Student: How does a small protein grip a surface where aromatic rings and greasy side chains lie among polar groups, which give up their water when covered? That is the problem on this para-aminobenzoate/anthranilate synthase glutamine amidotransferase from Bacillota.

The target sequence is: MILMIDNYDSFTYNVVTYLNILKEKVVVKKNDEIKIDEIIKLNPEAIVISPGPKTPEESKISLEILKELQGKYPILGICLGHQVFAVSRGVEVVEGKRPMHGKMSEITHDGQGVFKNIPNPVTVMRYHSLVAKEDLFVDDKYNGMKITSRTSDGVIMGFRDKDMKIETVQFHPESVGTDFGLKMIENFLAEVRNDKN

The starting design, an 80-residue minibinder, is: GIEELVKSIDPNADEETIEKEVEKLLEKYKNSSDKVIEEVVRAFIKHFKDSERPYPVHGLVGVFLYENGRMHFLKLYEEQ

Folding the sequences together gives this model.
């Protein structure tokens, strides 16, 4: 069963739909409806952190999960969830050069994890004004955190920590405007189960 | 109409009852025009908007759209 944390965003429905298409059972909790001890008792196979309208610092249980449960459960972070992961690892999240509200971009990516067998470049849908600040670029040798994708003008669009089974994307794979979004979510689920085979 | 049929589904019924009623209603519109499918999806969004999650309803609608080659109607959830 997959635990979906809803940060009070309508995109949560699209994420749940994609997980259901992939034959996953989903338990949805709003970011103020569940605590860390309850998540541990629930013992999900993975946790998915939804998009949301607020800052990563205001994300309640989503921030606590990324601070306390990294390495205990596989995590997929989408949009706000990408920013929460960044903050949890000491990467600043700041206003980007241009807010993106329902705009598509082409991204390049590393062809691994969620991007396995995804065309490069690929078109994705964006709904965000905040970005991870590259000036504090995280060396994955120190933290295990890798930048996995960028726009042509250098905006960070994804992170991965392979050892902790964490994947995040700044864009919306669950949007109809993102090419191959269902495949990206399927790729995450394959990573969840890879070490258990 | 469509809105009244969707409204007849009791959101407080047990999950199995809701699932059966939703599946029955979706099957009725399986081969409908895009205009009718849009109206059906909007009615489900409106009627189950404030329900507790996870409800199988939105998952059933999404799977129905996928199986019928109409995933583009998921954009209606993006408009919320």
């Amino acid at each position: 069963m997959i635990l979906m944390i809803d940060n009070y965003d309508s995109f949560t429905y699209n994420v749940v739909t994609y997980l259901n298409i992939l034959k996953e059972k989903v338990v949805v909790k709003k970011n103020d409806e569940i605590k860390i001890d309850e998540i541990i008792k629930l013992n999900p196979e993975a946790i998915v952190i939804s998009p949301g309208p607020k800052t990563p610092e205001e994300s309640k249980i989503s921030l606590e999960i990324l601070k306390e449960l990294q390495g205990k459960y596989p995590i997929l972070g989408i949009c706000l969830g990408h920013q929460v992961f960044a903050v949890s690892r000491g990467v600043e999240v700041v206003e980007g050069k241009r807010p993106m509200h329902g705009k598509m971009s082409e991204i390049t990516h590393d062809g691994q994890g969620v991007f396995k067998n995804i065309p490069n470049p690929v078109t994705v849908m964006r709904y965000h004004s905040l970005v991870a600040k590259e000036d504090l670029f995280v060396d994955d040798k120190y933290n295990g955190m890798k930048i996995t994708s960028r726009t042509s003008d250098g905006v960070i669009m994804g992170f991965r920590d392979k050892d902790m089974k964490i994947e995040t994307v700044q864009f919306h794979p669950e949007s109809v405007g993102t090419d191959f979004g269902l495949k990206m979510i399927e790729n995450f689920l394959a990573e969840v189960r890879n070490d258990k085979n | 109409g469509i809105e009244e049929l969707v409204k007849s589904i009791d959101p407080n019924a047990d999950e199995e009852t809701i699932e059966k009623e939703v599946e029955k209603l979706l099957e009725k519109y399986k081969n409908s025009s895009d205009k009718v499918i849009e109206e059906v999806v909007r009615a489900f969004i409106k009627h189950f908007k404030d329900s507790e999650r996870p409800y199988p309803v939105h998952g059933l609608v999404g799977v129905f759209l996928y199986e019928n080659g109409r995933m583009h109607f998921l954009k209606l959830y993006e408009e919320q």

Tutor: It needs to fit the nonpolar patches while offering partners to the polar groups it buries. Every structure and outcome here comes from a prediction model, with nothing measured, so real binding may differ. The starting design, our current lead, meets a largely helical site using its fourth and fifth helices.

Student: What does E78T do? The binder's Glu78, in helix 5, touches target Phe11 and hydrogen-bonds to Asn14, Ser175 and the backbone of Val176.

Tutor: That candidate comes out far behind in the prediction, with no reliable placement on the target. Threonine may be too short to reach those polar partners.

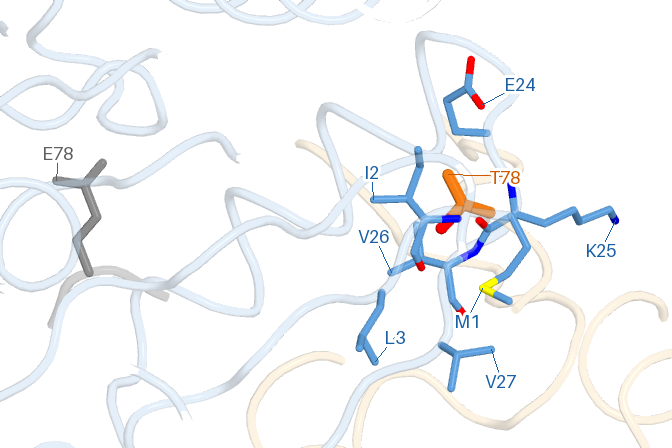
E78T, with the variant laid onto the earlier pose, shows the old side chain in gray, the new in orange, and target residues including Met1 to Leu3 and Glu24 to Val27 in blue. Dashes in these pictures mark polar contacts in a single prediction; the text goes by what most predictions agree on, which may be fewer bonds.

Student: What about R53Q with Y66L, both in helix 4? Binder Arg53 has no lasting target contact, while Tyr66 rests against the target's Ile21 and Leu182.

Tutor: The pair comes out behind, and the pose is uncertain. Leucine may cover that hydrophobic patch less well than a ring, but neither swap can be blamed separately.

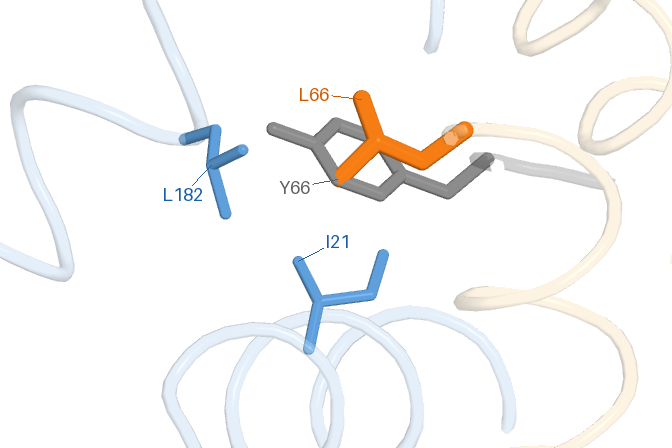
Y66L is shown with target Ile21 and Leu182.

Student: And G62A? The binder's Gly62, in helix 4, only grazes target Thr17 and Ile21.

Tutor: It falls far behind in the prediction, and no dependable pose emerges. The helices probably approach so closely here that even a methyl group is in the way.

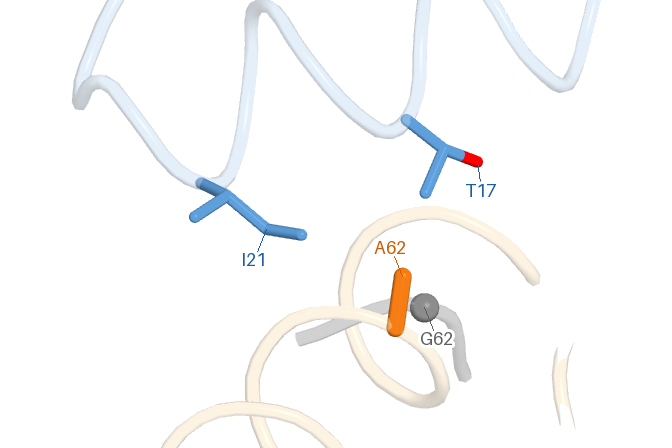
G62A is shown with target Thr17 and Ile21.

Student: How does L74A fare? Binder Leu74, in helix 5, lies against target Thr17 and Tyr18.

Tutor: Behind the current lead, again without a trustworthy pose. Alanine presumably leaves a gap where leucine supplies nonpolar bulk.

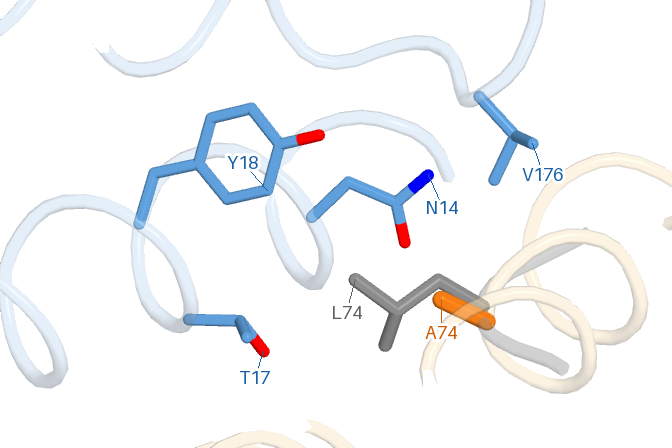
L74A is shown with target Asn14, Thr17, Tyr18 and Val176.

Student: What happens with P54E? The binder's Pro54, in helix 4, makes no consistent contact with the target.

Tutor: This comes out far ahead in the prediction and becomes the current lead. Glu54 packs against target Tyr13, hydrogen-bonds to it and forms a salt bridge with Lys30. Its binder neighbor Tyr55 now touches target Asp6 and hydrogen-bonds to Lys30. The interface seems to gain a polar extension, and removing proline's backbone constraint may also help.

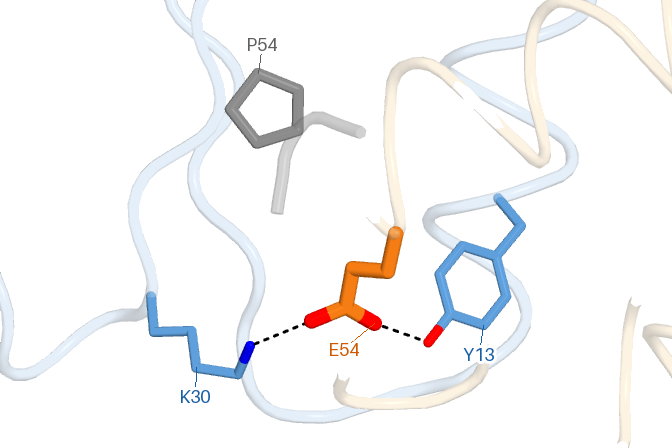
P54E is shown with target Tyr13 and Lys30, the old binder laid onto the new pose.

Student: With Glu54 in place, what about E78Q? Binder Glu78 still touches target Phe11 and bonds to Asn14, Ser175 and the Val176 backbone.

Tutor: The prediction puts it far behind, with no settled pose. Glutamine has similar reach but trades an accepting oxygen for a donating amide group, which may disrupt the hydrogen bonds of this particular design.

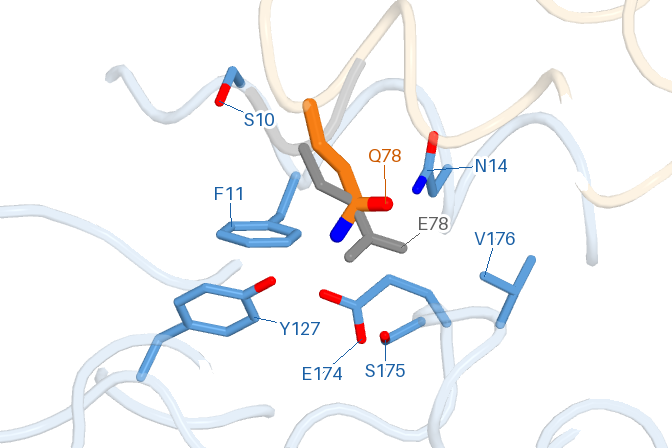
E78Q is shown with target residues including Phe11, Asn14, Ser175 and Val176.

Student: Suppose E54S and H58M come together. Binder Glu54 contacts target Tyr13 and Lys30, and His58, a turn along helix 4, leans on Tyr13.

Tutor: That candidate comes out ahead and takes over as the current lead. Ser54 keeps the packing and hydrogen bond with Tyr13, so the lost salt bridge is evidently dispensable in this combination. Met58 also lies against Tyr13, and its flexible, sulfur-containing chain may suit the ring. The credit belongs to the two swaps jointly.

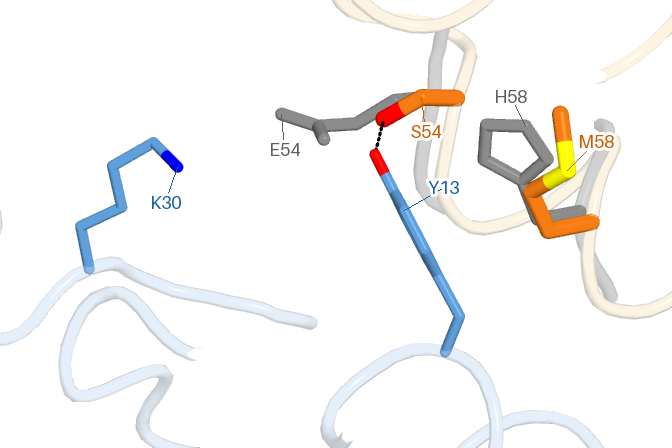
E54S and H58M are shown with target Tyr13 and Lys30.

Student: Then S54T, where the binder's serine touches and hydrogen-bonds to target Tyr13?

Tutor: It comes out level, so Ser54 stays. Threonine makes the same contacts, suggesting that the hydroxyl does the work and the extra methyl adds little.

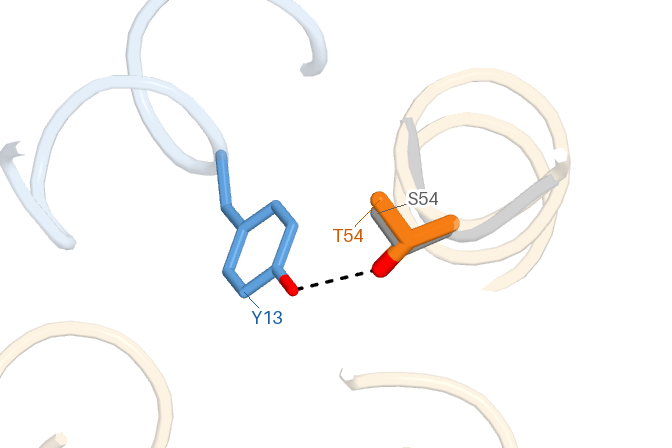
S54T is shown with target Tyr13.

Student: What of E78M? In the current lead, binder Glu78 touches target Phe11 and bonds to Ser175 and the Val176 backbone, but no longer to Asn14.

Tutor: Methionine lands far behind in the prediction. It retains only the Phe11 contact. A chain with no strongly polar tip probably leaves the surrounding target groups without partners.

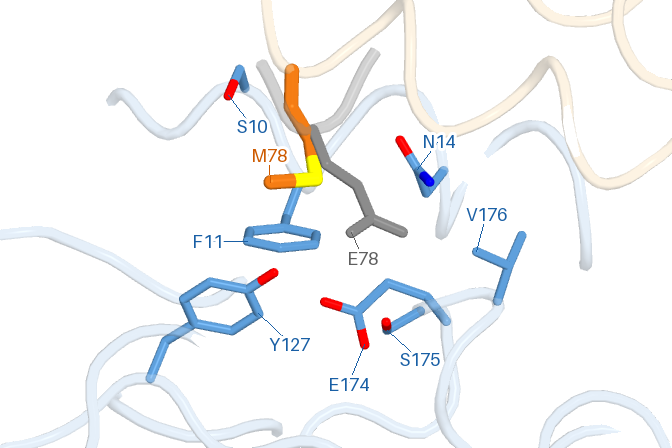
E78M is shown with target residues including Phe11, Ser175 and Val176.

Student: And E78K, replacing that same glutamate beside target Phe11, Ser175 and Val176?

Tutor: It comes out about even, and Glu78 remains. Lys78 lies against target Phe11 and Tyr127, while binder Leu74 picks up target Val176. The new packing may offset the lost hydrogen bonds, and negative charge appears unnecessary here.

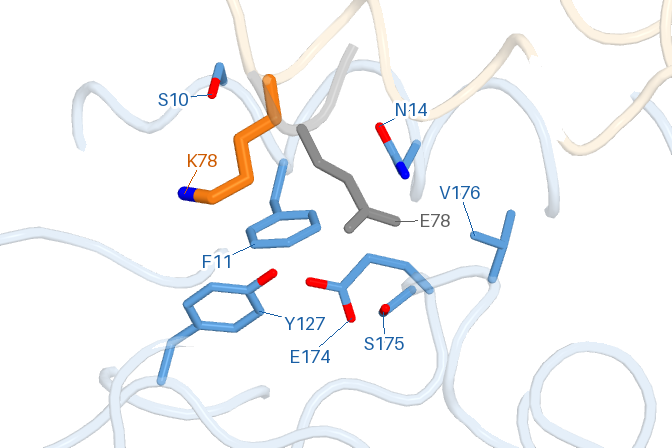
E78K is shown with target residues including Phe11, Tyr127 and Val176.

Student: How does E78Q do alongside Ser54 and Met58? It again replaces the glutamate that bonds to target Ser175 and Val176.

Tutor: This time it comes out ahead in the prediction, giving a new current lead. Gln78 keeps Phe11 and hydrogen-bonds to target Ser10 and Asn14. Binder Leu74 gains target Asn14 and Val176, though Met71 loses Ile21. Since only positions 54 and 58 differ from the earlier attempt, they may seat the binder so that an amide, both donor and acceptor, finds partners. A swap's value depends on its surroundings.

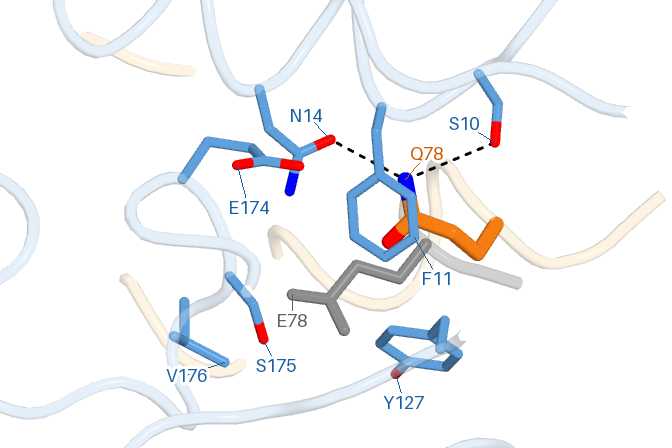
E78Q is shown with target residues including Ser10, Phe11 and Asn14.

Student: What about V63L with Y77L? Binder Val63, in helix 4, touches target Asn20 and Ile21. Tyr77, in helix 5, rests on Tyr13 and has a backbone hydrogen bond with Ser10.

Tutor: Together they trail far behind. Leu63 touches only Ile21, and Leu77 keeps Tyr13 but loses the Ser10 bond. Binder Gln78 now bonds to Ser10 through backbone instead, Gly59 gains a backbone bond with target Asn20, and Gln80 reaches Tyr13. Extra bulk at 63 or the missing ring at 77 could disturb the fit, but this candidate cannot tell us which.

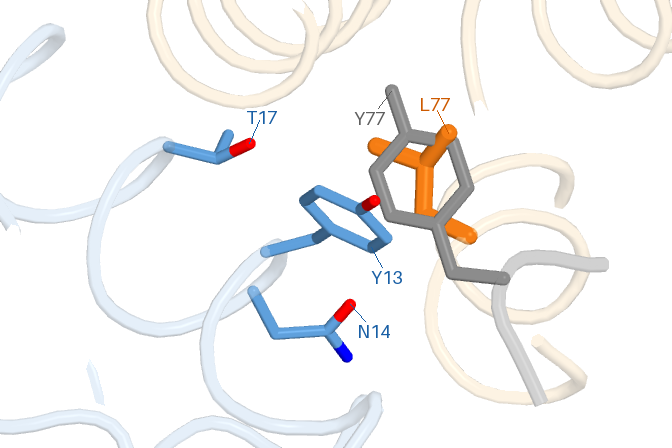
Y77L is shown with target Tyr13, Asn14 and Thr17.

Student: And K49R? The binder's Lys49, in helix 3, just brushes target Tyr13.

Tutor: The prediction is essentially unchanged, and lysine stays. Arg49 makes a hydrogen bond with Tyr13 involving backbone, which seems to add little at the interface's edge.

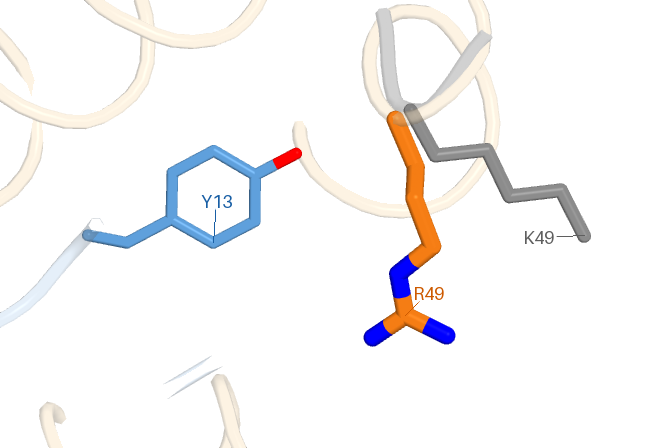
K49R is shown with target Tyr13.

Student: What does M71W bring? Binder Met71, in helix 5, sits against target Tyr18.

Tutor: It comes out far behind. Trp71 touches Tyr18 and Val176, but binder Leu74 loses target Asn14 and Val176, and Gln78 loses its Asn14 bond. The rigid indole probably crowds its neighbors out of position.

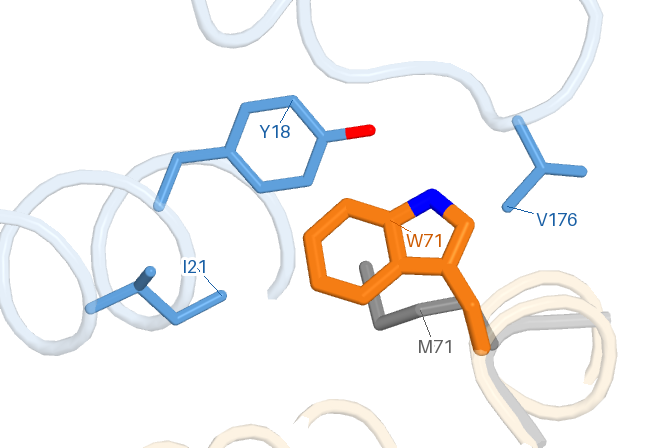
M71W is shown with target Tyr18, Ile21 and Val176.

Student: How about M58I, where the binder's methionine lies against target Tyr13?

Tutor: Isoleucine drops far behind in the prediction, although it still touches Tyr13. Target Asn14 gains binder Tyr77 and loses Leu74, while Met71 regains target Ile21. These small changes hardly explain the drop, though a side chain branched near the backbone may fit less well.

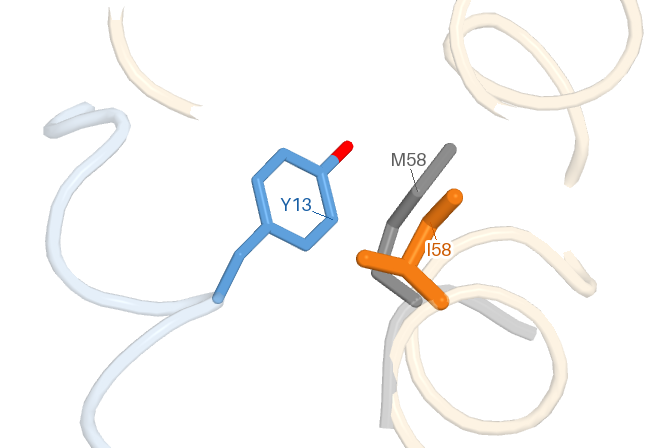
M58I is shown with target Tyr13.

Student: And Y66F, at the binder tyrosine covering target Ile21 and Leu182?

Tutor: It is neither ahead nor behind, so tyrosine is kept. Phe66 covers the same residues, which suggests that the ring supplies the contact and the hydroxyl is optional.

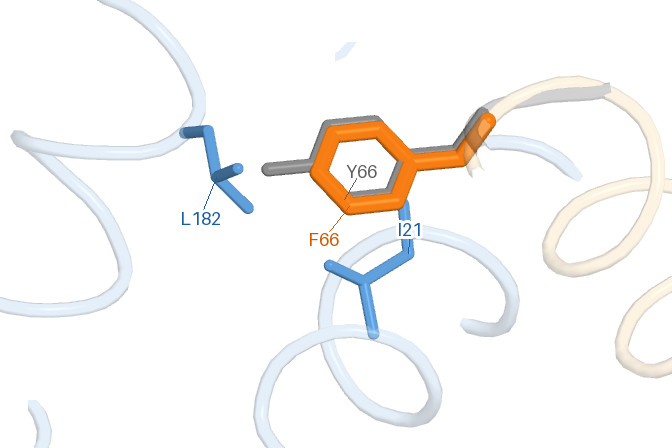
Y66F is shown with target Ile21 and Leu182.

Student: What about Q80F? Gln80, in the binder's tail, has no persistent target contact.

Tutor: The candidate draws level with the current lead and is not adopted. Phe80 reaches target Tyr13, binder Met71 touches target Ile21, and Leu74 touches Tyr18. Perhaps pinning down a mobile chain end costs as much as the packing returns.

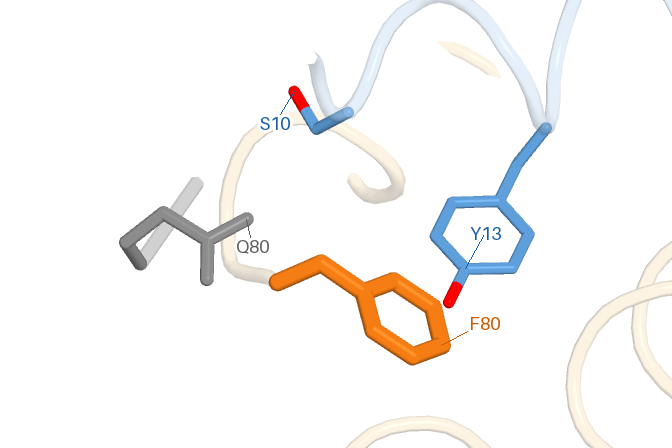
Q80F is shown with target Ser10 and Tyr13, the old binder laid onto the new pose.

Student: And M58R, again replacing the binder methionine on target Tyr13?

Tutor: It comes out far behind in the prediction. Arg58 touches Tyr13 and hydrogen-bonds to Asn14, but the pose shifts. Binder Glu67 gains a salt bridge with target Lys23, and Met71 and Gln78 add packing, yet Ser54 loses Tyr13 and Tyr55 loses a hydrogen bond to target Asp6. Accommodating the long, charged chain seems to pull that end of helix 4 away.

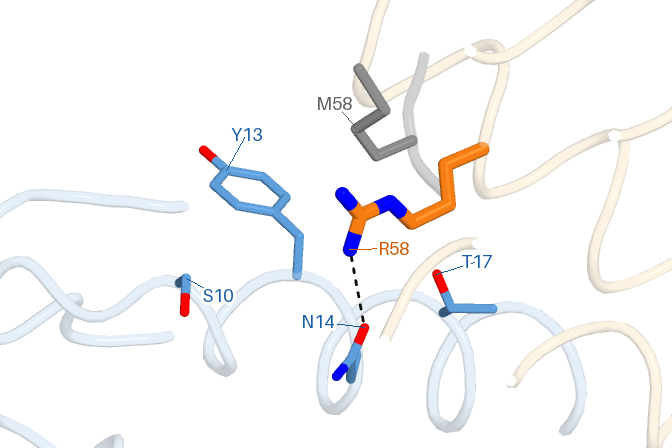
M58R is shown with target Ser10, Tyr13, Asn14 and Thr17.

Student: Which design is best overall?

Tutor: The one carrying P54S, H58M and E78Q. It comes out far ahead of the start, with a confidently predicted interface.

Its sequence is: GIEELVKSIDPNADEETIEKEVEKLLEKYKNSSDKVIEEVVRAFIKHFKDSERSYPVMGLVGVFLYENGRMHFLKLYQEQ

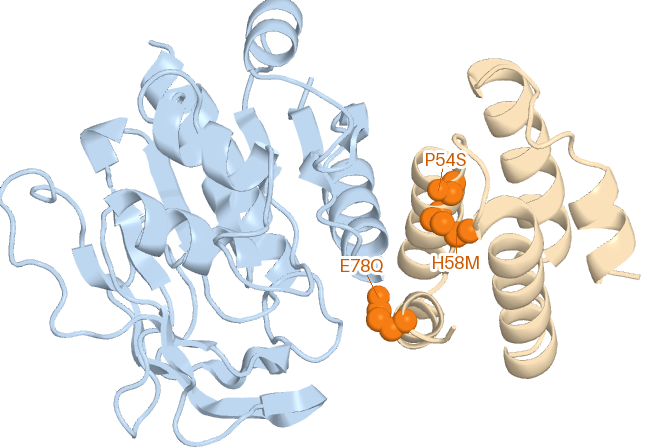
The final complex shows the target in pale blue, the binder in pale orange, and side chains that differ from the start as orange spheres.

Student: So what does this target want from a binder?

Tutor: The predictions favor surrounding target Tyr13, with a hydrogen-bonding serine or threonine at binder position 54, a flexible, uncharged methionine at 58, and tyrosines at 55 and 77. Tyr55 also reaches target Asp6, Thr12 and Val28.

Along the target helix, they favor glycine at binder position 62, an aromatic ring at 66 over target Ile21 and Leu182, methionine at 71 against Tyr18, and leucine at 74 against Asn14, Thr17 and Val176. Val63 fits beside target Asn20 and Ile21, though its role, like Tyr77's, is never isolated. Position 78 suits a long chain with a polar tip, with glutamine preferred for target Ser10 and Asn14 once Ser54 and Met58 are present.

They argue against proline at 54, isoleucine or arginine at 58, even a methyl at 62, tryptophan at 71, alanine at 74, and threonine or methionine at 78. Extra contacts at 49 and 80 bring no clear predicted gain.